A nanobody against an actinomycete dimethyladenosine transferase

The nanobody covers a patch of strands and loops, next to the C-terminal end of a protein listed as a dimethyladenosine transferase from Actinomycetota. The sequence used may be a single domain of it. All structures and binding effects described here, however believable, are computed and not measured.

Target: MAKHRVSRTIVIAAPAPKIFDILADPRRHPEMDGSGSVQGAIEGPGRLGLGSRFGMDMRLGLPYRITNEVVEFEENRLIAWRHKGPHRWRWVLEPLDEHTTKVTETFDYSYAGSFVYQLLGYPARNARGIEETLPRLKKLLES

Starting nanobody: EVQLVESGGGVVQPGGSLRLSCVASRIDISDSLMAWYRQTPGNQRDWLATITDGGRTKYADSVKGRFTVSRDNAKNTVYLQMNSLRPEDTALYYCRDYDNEYWGQGTLVTVSS

Computed backbone of the complex, before any changes:
């Protein structure tokens, strides 16, 4: 497998555009977040596109703020963002039919400084976050 | 090996009913998204109905109100109850397990007077 990436996949009974609308709406991110650290969107456009910047209130023990930038974007298929540091959070949607989509979330730290992420335990922590996020997204879309 | 096996097809009069079964062997489908499709000669498989692991259902407009999908996880089985059958429902009927990525071999339904 590709080194310095953590990925998980789930199948959701929803069309790709419906799923993508949640991913492209930062105000919806706390509803799906499995990490427990995403508290709410504080600034940014109502719908993300390539180059969009959006602010997010976070909590990891203590509250803090980040600004994300969308660095990869293909409508209804792919969106990725990063904040400070050489990493990307990437979502890929693969339609299986008109009503069902395979969804992959990836934490990609294959850029410079990847060993620092490993030393700090981020791959394992982020794997657990993804494993909690994907079922929440599924429940949100299938309810 | 792993199989999804459909059964319950046959010949029926217009307005009649049939119940199709899809039994899984060597996999557990209780946590799977399951669906029914049908196919006529020379055409792609058409989606008919989906049932989630939690039991929620969706239907294609062409069968809504006439067909009902259900599951019995204790029997590792998904059902399609087909009522008010029409000649255009004549097709090979398949079940699909989205999560384990399997299709059944199909069961033939013929609706004719």
């Amino acid at each position: 497998m590709a080194k310095h990436r953590v990925s998980r996949t789930i199948v959701i009974a929803a069309p790709a555009p419906k799923i993508f609308d949640i991913l492209a709406d930062p105000r919806r991110h706390p509803e799906m977040d499995g990490s427990g650290s995403v508290q709410g969107a504080i600034e940014g456009p109502g719908r993300l596109g390539l180059g969009s910047r959006f602010g997010m209130d976070m909590r990891l023990g203590l509250p803090y703020r980040i600004t994300n930038e969308v660095v990869e974007f293909e409508e209804n298929r792919l969106i990725a963002w990063r904040h400070k540091g050489p990493h990307r959070w990437r979502w890929v949607l693969e339609p299986l039919d008109e009503h069902t989509t395979k969804v992959t979330e990836t934490f990609d730290y294959s850029y410079a400084g990847s060993f620092v992420y490993q030393l700090l335990g981020y791959p394992a922590r982020n794997a657990r976050g993804i494993e909690e996020t994907l079922p929440r997204l599924k429940k949100l879309l299938e309810s | 090996e792993v199989q999804l096996v459909e059964s319950g097809g046959g010949v029926v009069q217009p307005g009649g009913s049939l119940r199709l079964s899809c039994v899984a062997s060597r996999i557990d489908i209780s946590d799977s998204l399951m669906a029914w499709y049908r196919q006529t000669p020379g055409n792609q498989r058409d989606w008919l109905a989906t049932i989630t692991d939690g039991g929620r259902t969706k239907y294609a407009d062409s069968v809504k109100g006439r067909f009902t999908v259900s599951r019995d996880n204790a029997k590792n089985t998904v059902y399609l109850q087909m009522n008010s059958l029409r000649p255009e429902d004549t097709a090979l009927y398949y079940c699909r397990d989205y999560d384990n990525e399997y299709w059944g071999q199909g069961t033939l339904v013929t609706v004719s007077s």

Numbering runs sequentially along each chain and follows no antibody scheme. The target's patch includes V11 and A13, the stretch from L96 to K102, and the terminal E142 and S143. Every mutation is in the nanobody, and each mutant is compared with the working design, the best one so far.

1. Problem: R96 in the nanobody's CDR3 only grazes the target's L96 and D97. How does R96S fare? Solution: It comes out behind in the prediction. The mutant has no reliable pose to inspect, but a long, positive side chain may be useful near the acidic D97.

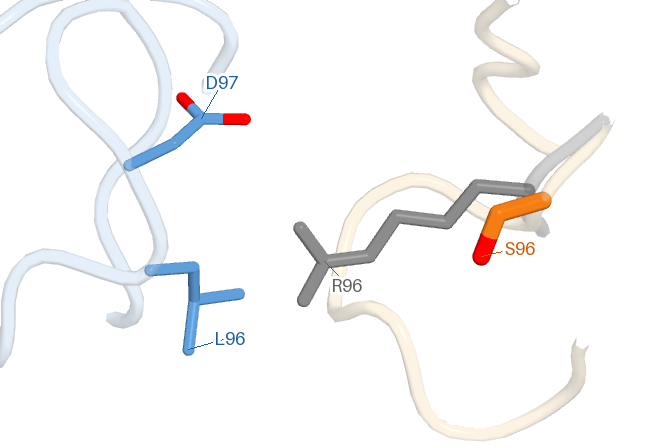
R96S, overlaid on the earlier pose near target L96 and D97, with the old side chain gray, the new one orange and target residues blue. Dashes in these pictures mark polar contacts in a single prediction; the text follows the consensus of the predictions, so the two can differ.

2. Problem: Y98 in CDR3 rests against target V11, L96, D97 and T100, and hydrogen-bonds to the last two. What does Y98L do? Solution: The prediction puts it behind, with its placement uncertain. Leucine has neither a ring nor a hydroxyl, so it probably cannot replace this mix of packing and polar contact.

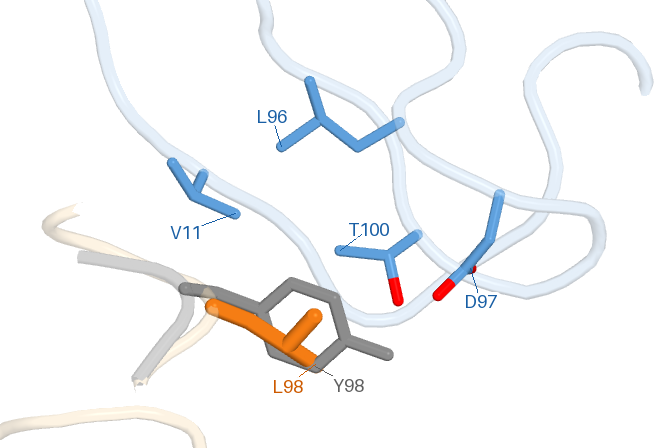
Y98L, overlaid on the earlier pose, with target V11, L96, D97 and T100.

3. Problem: T52 in CDR2 lightly brushes target A13 and E142. What follows from T52D? Solution: This mutant falls behind in the prediction and finds no dependable binding position. A charged group may be hard to accommodate beside the nonpolar A13.

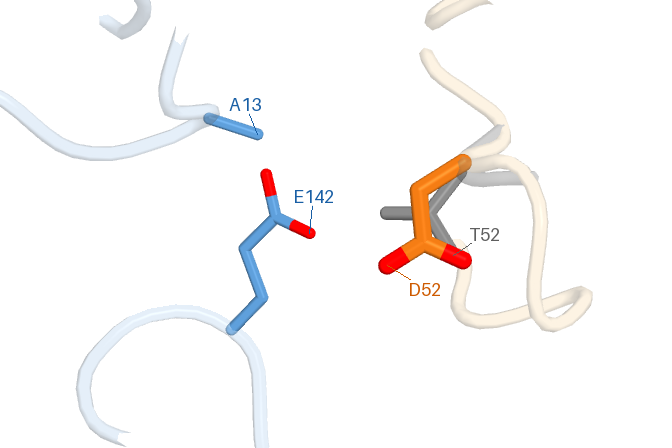
T52D, overlaid on the earlier pose, with target A13 and E142.

4. Problem: D99 in CDR3 makes only glancing contact with target V11. How does D99V compare? Solution: It comes out far ahead in the prediction and becomes the working design. Valine packs against V11, and exchanging a charge for a compact hydrophobic group plausibly suits that neighbor. Elsewhere, nanobody D53 gains a salt bridge to target K138, while nanobody Y98 loses its hydrogen bond to T100.

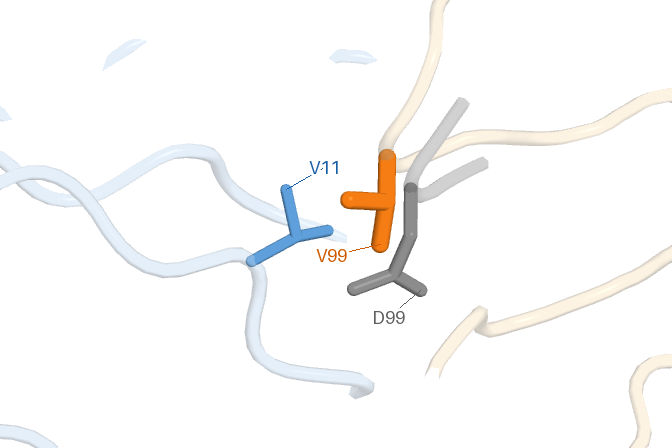
D99V beside target V11.

5. Problem: Nanobody Y98 now lies against target L96, D97 and T100, with a hydrogen bond to D97. What is the effect of Y98F? Solution: The prediction leaves it far behind. The ring keeps all three packing partners but loses the hydrogen bond, which suggests that the hydroxyl matters. Nanobody R96 also loses a salt bridge it has formed with D97, and nanobody L33 trades contact with target I12 for T100.

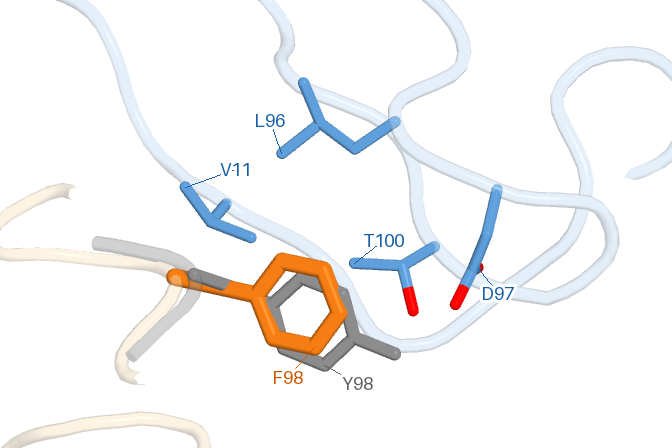
Y98F with target V11, L96, D97 and T100.

6. Problem: Nanobody V99 sits against target V11. What happens with V99Y? Solution: It lands far behind in the prediction, and no trustworthy pose emerges. The site may have room for a small hydrophobic side chain but not for a bulky ring.

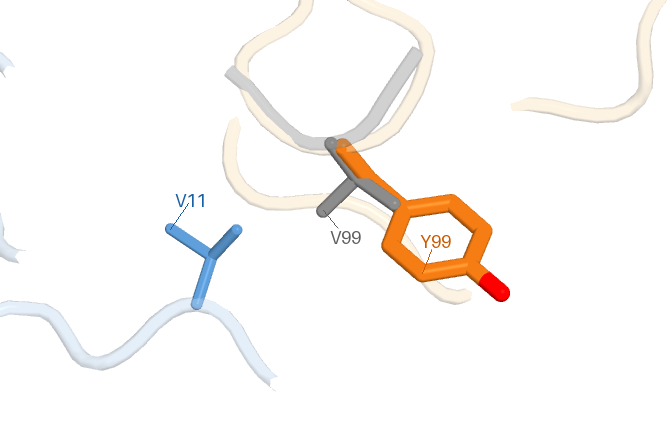
V99Y beside target V11.

7. Problem: With V99 in place, nanobody Y98 contacts target L96, D97 and T100. How does Y98L do in this setting? Solution: It trails far behind in the prediction. Leucine still meets L96 and T100 but loses both the packing and the hydrogen bond with D97, and the salt bridge from nanobody R96 goes too. Losing this hold on D97 is the likely cost.

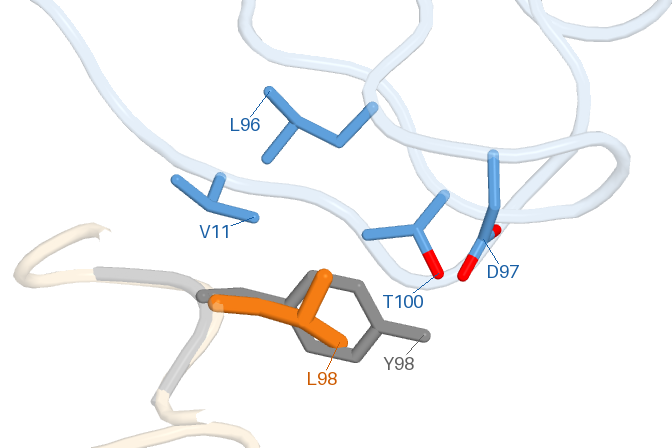
Y98L with target V11, L96, D97 and T100.

8. Problem: R56 in CDR2 hydrogen-bonds to the backbone of target E142 and leans on S143. What does R56Y change? Solution: The prediction comes out about level, and the working design stays. Tyrosine merely skims E142, so the arginine's contacts with the chain end seem to add little.

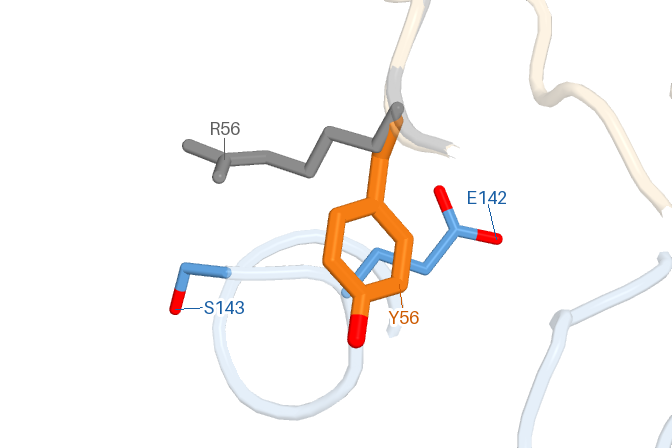
R56Y near target E142 and S143.

9. Problem: R56T puts a short polar residue in place of that same nanobody arginine, which touches target E142 and S143. How does it fare? Solution: Neither design pulls ahead in the prediction, so R56 is kept. Threonine hardly reaches E142. Three very different side chains perform alike, suggesting a tolerant position at the rim.

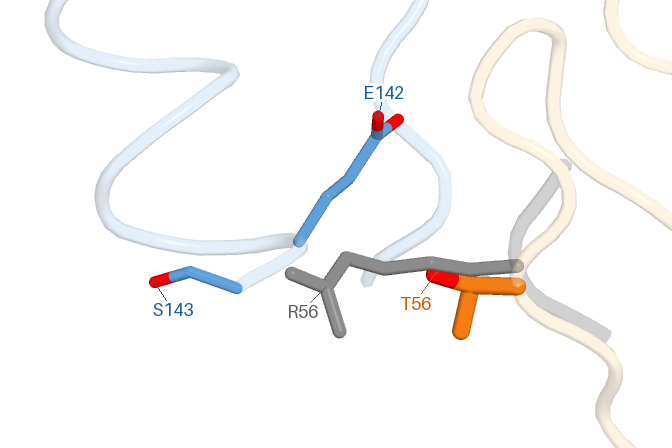
R56T near target E142 and S143.

10. Problem: Nanobody R96 hydrogen-bonds to the backbone of target L96 and forms a salt bridge with D97. What comes of R96Q? Solution: The mutant drops far behind in the prediction, without a well-defined pose. Glutamine can donate hydrogen bonds but, like serine, is neutral, so the positive charge may be what counts.

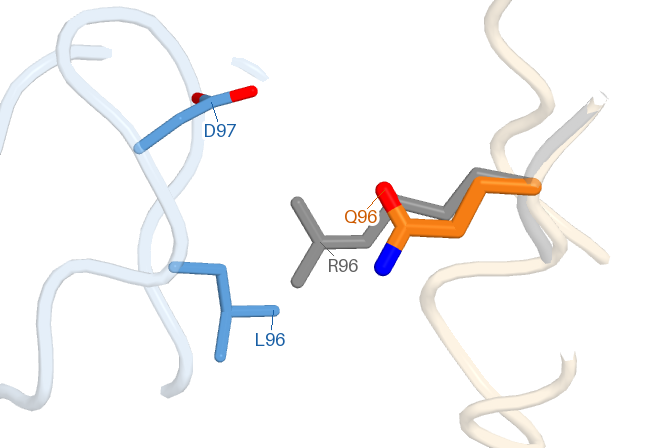
R96Q, overlaid on the earlier pose, with target L96 and D97.

11. Problem: Nanobody T52 now packs against target E142. What does T52K do? Solution: It comes out far behind in the prediction, and its position on the target is unresolved. Although lysine could in principle pair with E142, both charges have now lost ground here, so the site may be poorly suited to either.

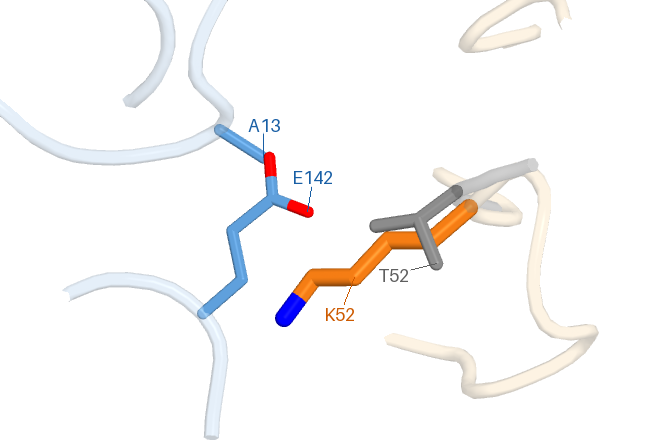
T52K near target A13 and E142.

12. Problem: Y98N replaces the nanobody tyrosine that lies on target L96, D97 and T100 and hydrogen-bonds to D97. What is the result? Solution: The prediction places it far behind and yields no convincing pose. Asparagine is polar, but probably too short to supply the tyrosine's reach and packing surface.

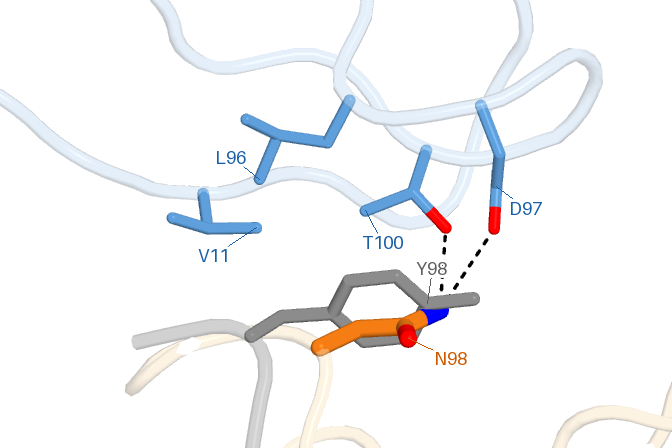
Y98N with target V11, L96, D97 and T100.

13. Problem: L33 in CDR1 lies across target V11, I12 and A13. How does L33E compare? Solution: It ends up far behind in the prediction, with no settled pose. Pressing a carboxylate against three nonpolar residues would probably cost it water contacts without offering a charged partner.

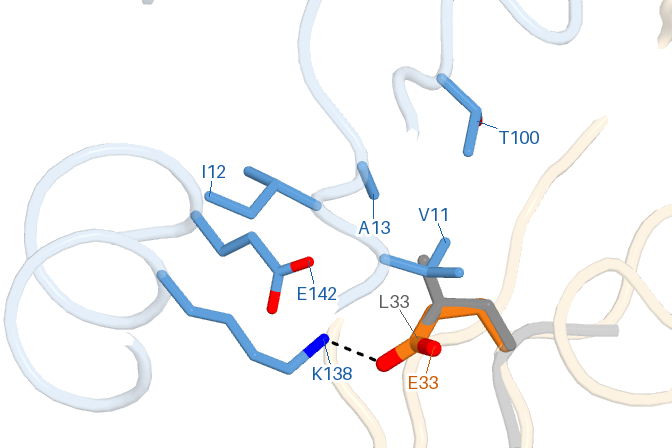
L33E with target V11, I12, A13 and nearby residues.

14. Problem: L33I alters the same nanobody leucine on target V11, I12 and A13. How does it fare? Solution: It comes out ahead in the prediction and joins D99V in the working design. Isoleucine touches the same three residues, so the contacts do not explain the gain. Its different branching may fit the surface better.

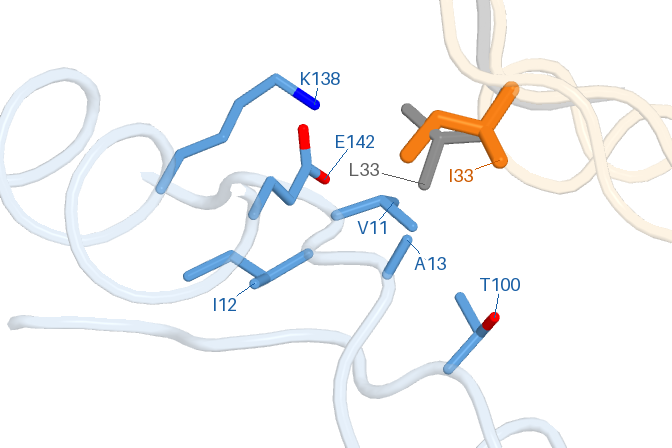
L33I with target V11, I12, A13 and nearby residues.

15. Problem: E101 in CDR3 forms a salt bridge with target K102. What follows from E101D? Solution: The two are roughly tied in the prediction, and E101 stays. The shorter aspartate scarcely reaches K102. Nanobody Y37 moves its hydrogen bond from target D97 to the L96 backbone, nanobody W47 packs against and hydrogen-bonds to D97, and nanobody I33 leaves I12 and A13. Either the salt bridge adds little or these shifts offset its loss.

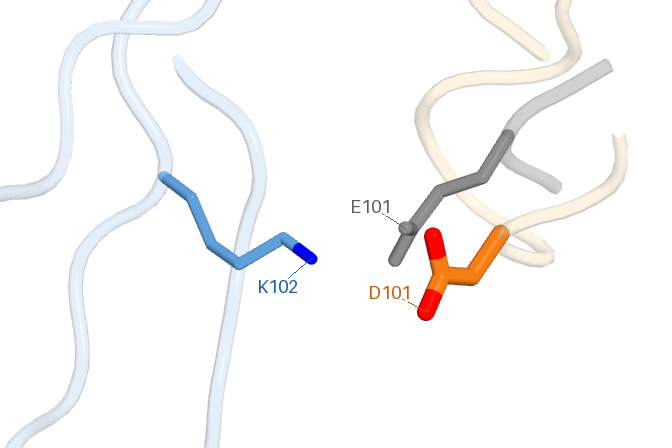
E101D beside target K102.

16. Problem: In the design carrying L33I+D99V, nanobody Y98 still packs against target L96, D97 and T100 and hydrogen-bonds to D97. What does Y98L do here? Solution: It falls behind in the prediction. Leucine keeps L96 and T100 but gives up D97, again pointing to the value of that contact.

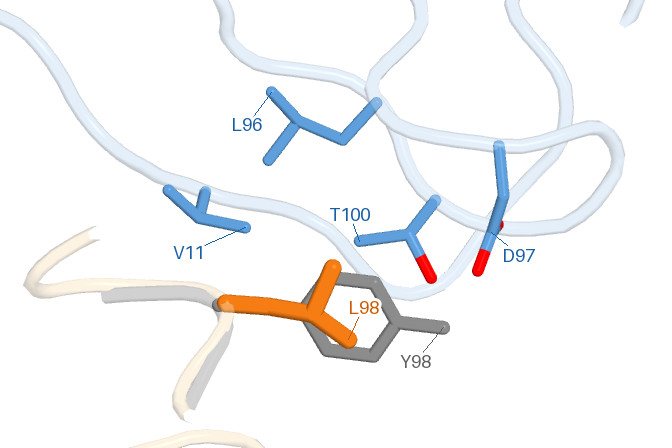
Y98L with target V11, L96, D97 and T100.

17. Problem: In the same design, how does Y98F compare with the tyrosine and its contacts to target L96, D97 and T100? Solution: The prediction has it behind. Phenylalanine keeps the packing, and the only contact lost is the hydrogen bond to D97. This is the clearest sign that the hydroxyl contributes.

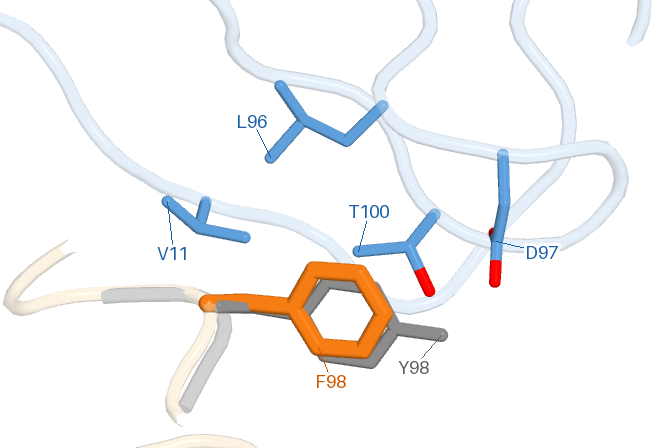
Y98F with target V11, L96, D97 and T100.

18. Problem: Nanobody T52 is now only just in contact with target A13 and E142. What is the effect of T52Y? Solution: The mutant moves ahead in the prediction and becomes the working design. Tyrosine packs against A13 and T100 and hydrogen-bonds to T100, so a large, uncharged side chain seems to fill space that threonine leaves open. As with E101D, nanobody Y37 switches from target D97 to the L96 backbone, W47 engages D97, and I33 loses I12 and A13. Those shifts bring no net gain in that mutant, which points to the tyrosine's own contacts.

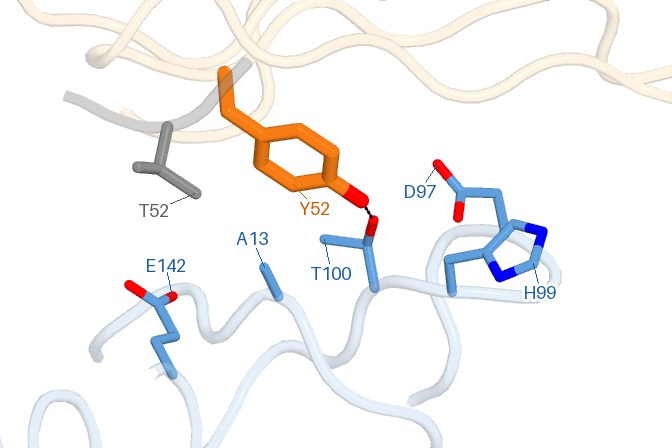
T52Y with target A13, D97, H99, T100 and E142.

The best design carries L33I+T52Y+D99V. It comes out far ahead of the starting nanobody in the prediction, and its interface is modelled with confidence.

Final nanobody: EVQLVESGGGVVQPGGSLRLSCVASRIDISDSIMAWYRQTPGNQRDWLATIYDGGRTKYADSVKGRFTVSRDNAKNTVYLQMNSLRPEDTALYYCRDYVNEYWGQGTLVTVSS

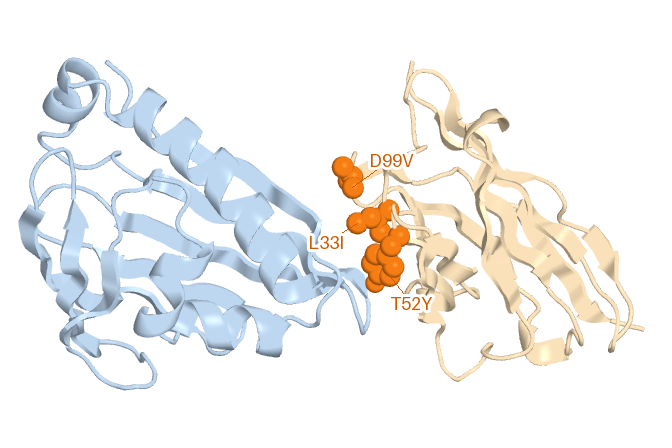
The final complex, with the target pale blue, the nanobody pale orange and the side chains that differ from the start as orange spheres.

On the target's V11 and A13, the predictions favor uncharged side chains of the right size. Nanobody position 33 does best with isoleucine against V11, and position 52 with a tyrosine that spans A13 and T100. Position 99 favors a compact valine, which gives the largest predicted gain, although it is not among the main contacts of the final model.

Around the target's D97, the predictions favor hydrogen-bond donors backed by packing. Nanobody Y98 covers V11, L96, D97 and T100, bonds to D97, and outperforms every replacement tried. Nanobody W47 and T50 also bond to D97, Y37 bonds to the L96 backbone, and W47 and K58 rest on target H99, though these four are untested by mutation. Arginine is favored at nanobody position 96, even though it too is absent from the final model's main contacts. Position 56 tolerates varied side chains, and position 101, facing target K102, accepts either acid.

The predictions argue against an acid at nanobody position 33 or 99, either charge at 52, a bulky ring at 99, removing the positive charge at 96, and giving up the ring or hydroxyl of Y98.